The starting design is a nanobody set against two helical stretches of a nucleic acid-binding protein from Actinomycetes.

Target: MADTYDFPDSLRQAQLELHQVTADLAALGRTLPWSVVPLPGWSRPDGHWYPSSRPDSPGWTEEQQQQVAALRARALELSATVSTHPFWDTVEKAKVVEARTALKHLHEHGDGHDETTADGTTSA

Starting nanobody: QVQLQESGGGLVQAGGSLRLSCAASGNISSIIAMGWYRQAPGKEREFVAAIFRSGVTVYADSVKGRFTISRDNAKNTVYLQMNSLKPEDTAVYYCASTPDDYWGQGTQVTVSS

Numbering runs sequentially along each chain, not by an antibody scheme. The binder's CDR2 spans both stretches: F52 rests against target D24, L28, Q67 and L71, R53 and S54 bond to D24, and V56 and V58 lie along the second helix. In CDR1, I32 meets target A27 and L28, while framework Y37 and F47 meet target E63.

Every structure and outcome here is computed, with no experimental confirmation. Each mutant carries one binder edit and is compared with the current lead, initially the starting design.

## S54K

Q: Would ordering S54K give us a better binder?

A: No, a worse one is predicted. Serine hydrogen-bonds to target D24 through both side chain and backbone, and sits against Q20 and V21. Lysine keeps only Q20 and adds E17, while binder F52 loses target D24 and L28. The long chain probably cannot fit where serine does.

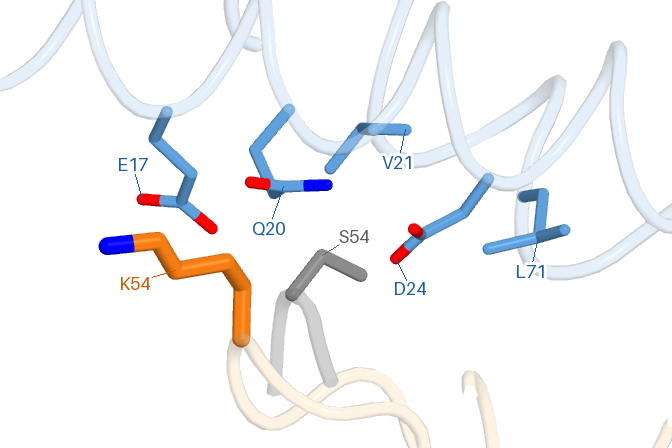
S54K near target E17, Q20, V21 and D24, with the old side chain gray, the new one orange and target residues blue. In every panel, a dashed line is a polar contact in that particular model; the discussion ignores those that don't recur across predictions.

## P99N

Q: How would you describe the impact of P99N on binding?

A: Negligible, by prediction. Proline and asparagine both only graze target T31, so this CDR3 position seems peripheral. The lead stays.

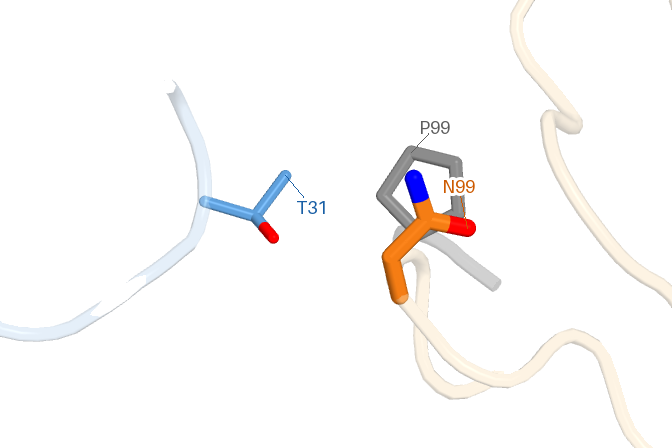
P99N beside target T31.

## S54P

Q: Does S54P make this a better binder?

A: No, it is predicted to be far worse, and the mutant has no reliable placement on the target. Proline has neither a hydroxyl nor a backbone NH, which plausibly costs both hydrogen bonds to target D24.

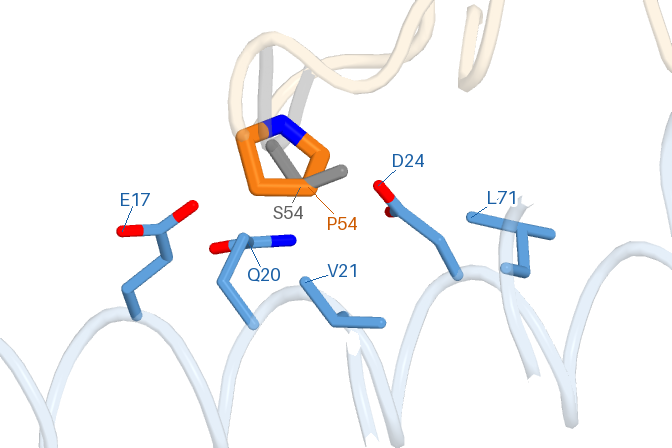
S54P laid onto the earlier pose, near target Q20, V21 and D24.

## V58D

Q: Does V58D compromise recognition of the target?

A: Yes, severely in the prediction, which finds no dependable binding mode. Valine lies against target Q66 and Q67. Aspartate would put a negative charge on that contact, near the acidic target E63, a likely mismatch.

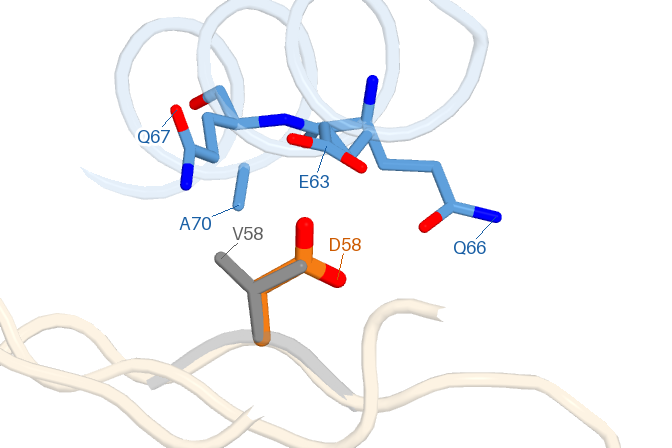
V58D laid onto the earlier pose, near target E63, Q66, Q67 and A70.

## R53K

Q: True or false: R53K changes binding very little.

A: False; predicted binding improves. Arginine forms a salt bridge with target D24, whereas lysine rests against Q20. The contacts do not explain why that trade pays, but the bridge appears dispensable. R53K joins the lead.

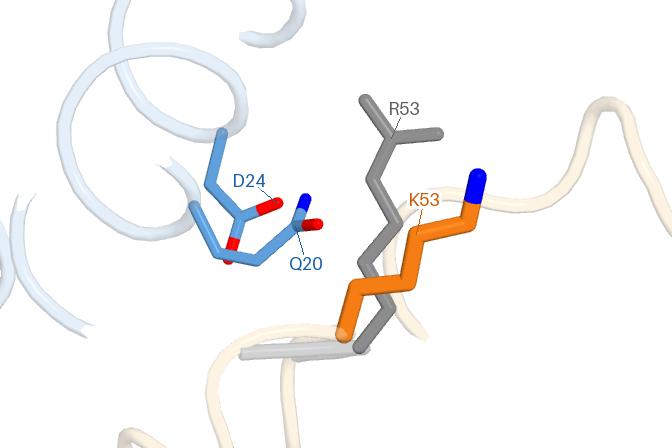
R53K near target Q20 and D24, with the old binder laid onto the new pose.

## S54R

Q: Is S54R predicted to be the better binder here?

A: No, it is predicted far worse, with no trustworthy docked arrangement. Arginine could in principle pair with target D24, but like lysine and proline it removes the small hydroxyl side chain that this spot seems to need.

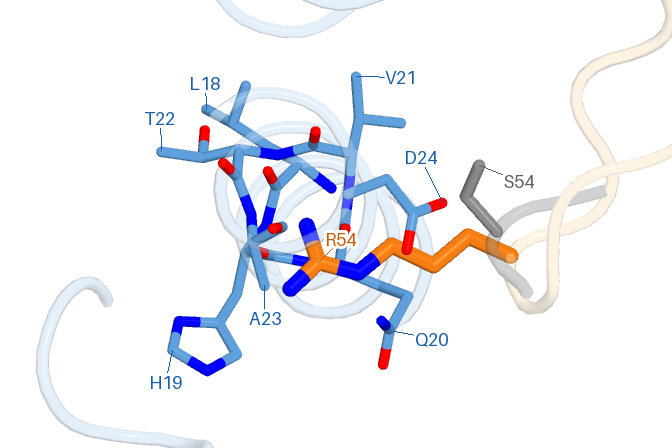
S54R laid onto the earlier pose, near target Q20, V21, A23 and D24.

## V56I

Q: Would V56I be worth ordering over the current lead?

A: No, a much worse binder is expected. Isoleucine touches the same target residues as valine, A70, L71 and R74, and binder P99 even settles against target T31. These contacts do not account for the drop; perhaps the extra carbon crowds a close fit.

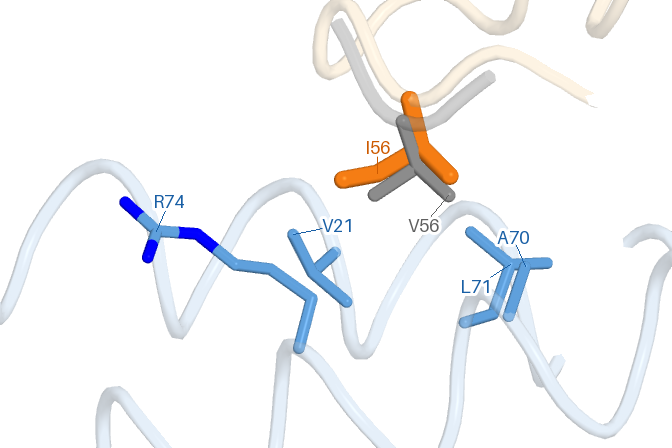
V56I near target V21, A70, L71 and R74.

## K53A

Q: What impact does K53A have on binding?

A: A negative one is predicted. Lysine lies against target Q20, while alanine only brushes Q20 and D24. Binder P99 gains contact with target T31, but lysine's reach or charge probably matters more. K53 stays.

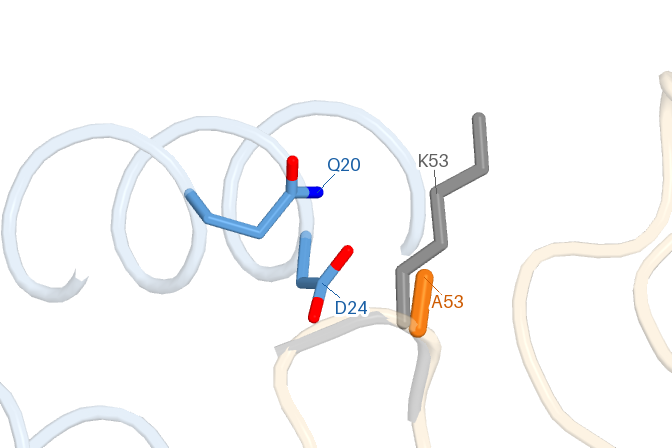
K53A near target Q20 and D24.

## F52L

Q: Does F52L improve this binder?

A: No, the modelled binding is far worse. Phenylalanine bridges both helices through target D24, L28, Q67 and L71; leucine keeps only L71. A new backbone hydrogen bond from binder K53 to target D24 does not appear to compensate for the missing ring.

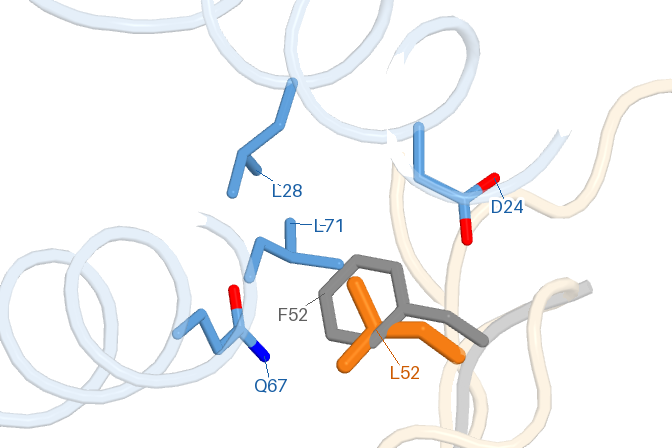
F52L among target D24, L28, Q67 and L71.

## V56A

Q: Does V56A compromise recognition?

A: Yes, predicted recognition suffers greatly. Alanine gives up target A70 and R74 and scarcely reaches L71. The binder shifts, and its P99 meets target T31. With both larger and smaller side chains failing, this spot seems sized for valine.

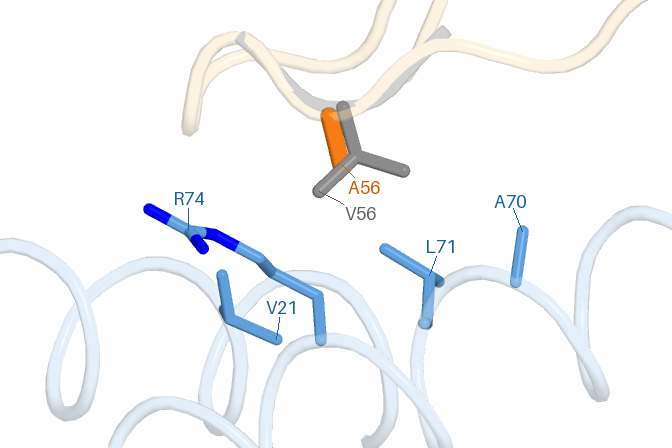
V56A near target V21, A70, L71 and R74.

## A33K

Q: True or false: A33K leaves binding much as it is.

A: False; computed binding improves. Alanine in this CDR1 position makes no lasting contact. Lysine forms a salt bridge with target E63 and both touches and hydrogen-bonds to Q67, so its length and amine plausibly recruit unused polar surface. A33K joins R53K in the lead.

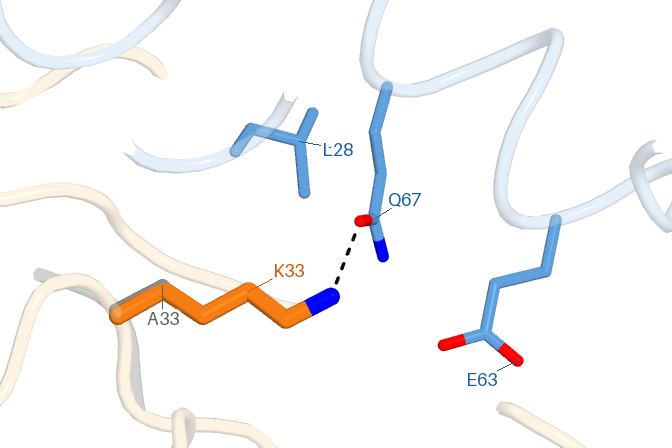
A33K near target L28, E63 and Q67.

## T98A

Q: Is the T98A mutant predicted to bind better?

A: No, it is predicted comparable. Threonine in CDR3 just skims target T31, and alanine makes no consistent contact. Binder I32 also loses target L28, and binder K33 its bridge to E63, with little apparent cost. The lead keeps T98.

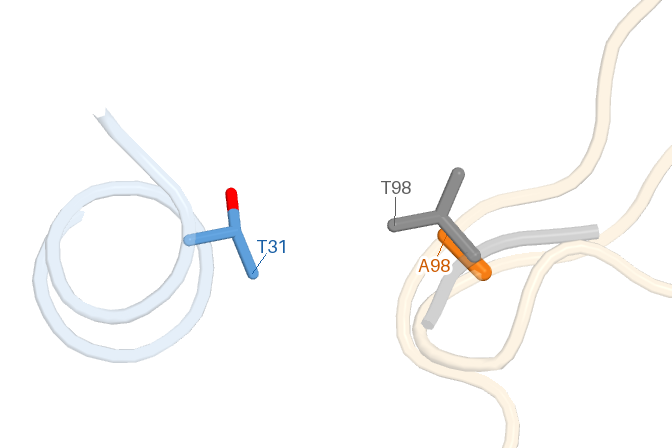
T98A beside target T31.

## I32W

Q: Would ordering I32W give us a better binder than we have now?

A: Yes, a better one is predicted. Tryptophan keeps isoleucine's contacts with target A27 and L28 and extends to T31, probably because its broad ring covers more of the helix. Binder D61 gains a hydrogen bond to target Q66. Binder K33 loses its bridge to E63 and its packing against Q67, but keeps the Q67 hydrogen bond. I32W is carried forward.

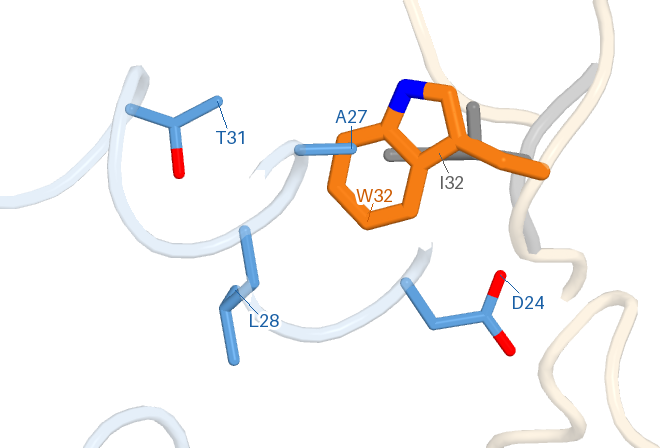
I32W near target D24, A27, L28 and T31, with the old binder laid onto the new pose.

## F52L alongside W32 and K33

Q: How would you describe the impact of F52L in this setting?

A: Strongly negative, by prediction. Phenylalanine now touches target D24, Q67 and L71; leucine loses Q67 and the binder moves. Binder K33 regains its bridge to target E63, but W32 loses target T31 and D61 its bond to target Q66. The ring seems to help position its neighbours.

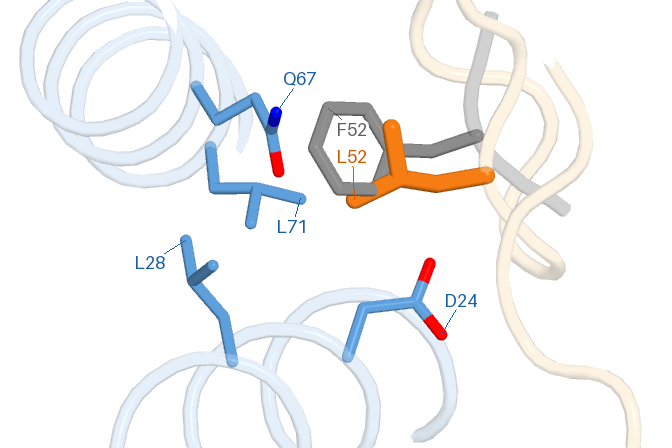
F52L among target D24, L28, Q67 and L71.

## F52P

Q: Does F52P make the current lead a better binder?

A: No, a far worse one is expected. Proline retains target D24 and Q67 but misses L71. Binder W32 trades target T31 for D24, K33 trades its Q67 hydrogen bond for the E63 bridge, and D61 releases target Q66. Binder V56 adds a backbone hydrogen bond to Q67. As with leucine, new polar contacts seem unable to replace the aromatic ring.

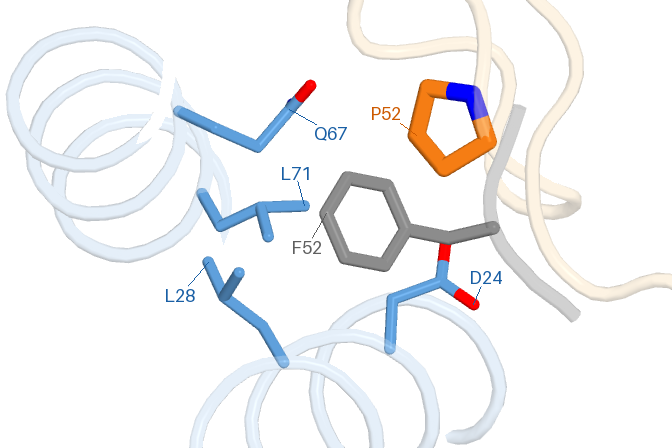
F52P among target D24, L28, Q67 and L71.

## I51M

Q: Does I51M compromise recognition of the target?

A: No, predicted recognition is essentially unaffected. Although position 51 is in CDR2, neither isoleucine nor methionine holds a stable contact with the target. The lead keeps I51.

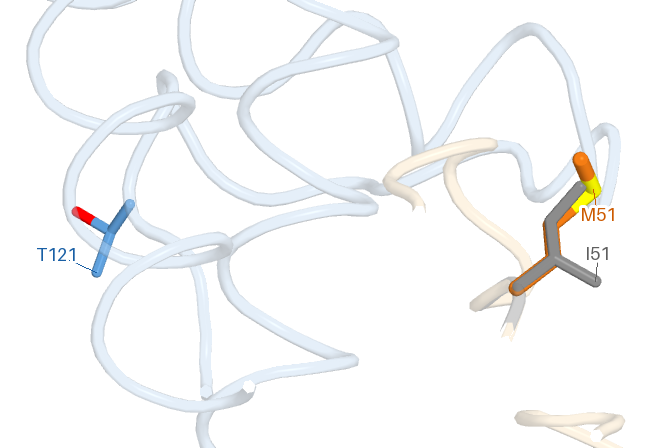
I51M with target T121.

## What this target wants

The best design carries R53K, A33K and I32W. It is predicted to bind far better than the start, with a confidently modelled interface.

Final nanobody: QVQLQESGGGLVQAGGSLRLSCAASGNISSIWKMGWYRQAPGKEREFVAAIFKSGVTVYADSVKGRFTISRDNAKNTVYLQMNSLKPEDTAVYYCASTPDDYWGQGTQVTVSS

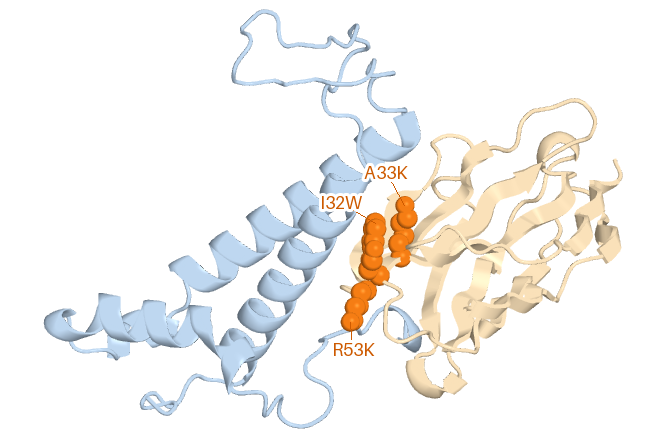
The final complex, with the target pale blue, the binder pale orange and the changed side chains as orange spheres.

The predictions favor a closely fitted CDR2: aromatic F52 between the helices, small S54 hydrogen-bonding to target D24, V56 against target A70, L71 and R74, and uncharged V58 against target Q66 and Q67. At binder position 53, they favor lysine, lying against target Q20, over arginine or alanine.

In CDR1, they favor a broad ring at 32 over target A27, L28 and T31, and lysine at 33 reaching target Q67. Framework Y37 and F47 remain against target E63, and D61 bonds to target Q66 despite the nearby like charge of E62, though none of these three is tested. The edits tried at binder 51, 98 and 99 make little difference.

The predictions argue against long basic residues or proline at 54, losing the ring at 52, resizing V56, or placing an acid at 58. They also warn against judging by salt bridges alone, since two of the improvements give one up.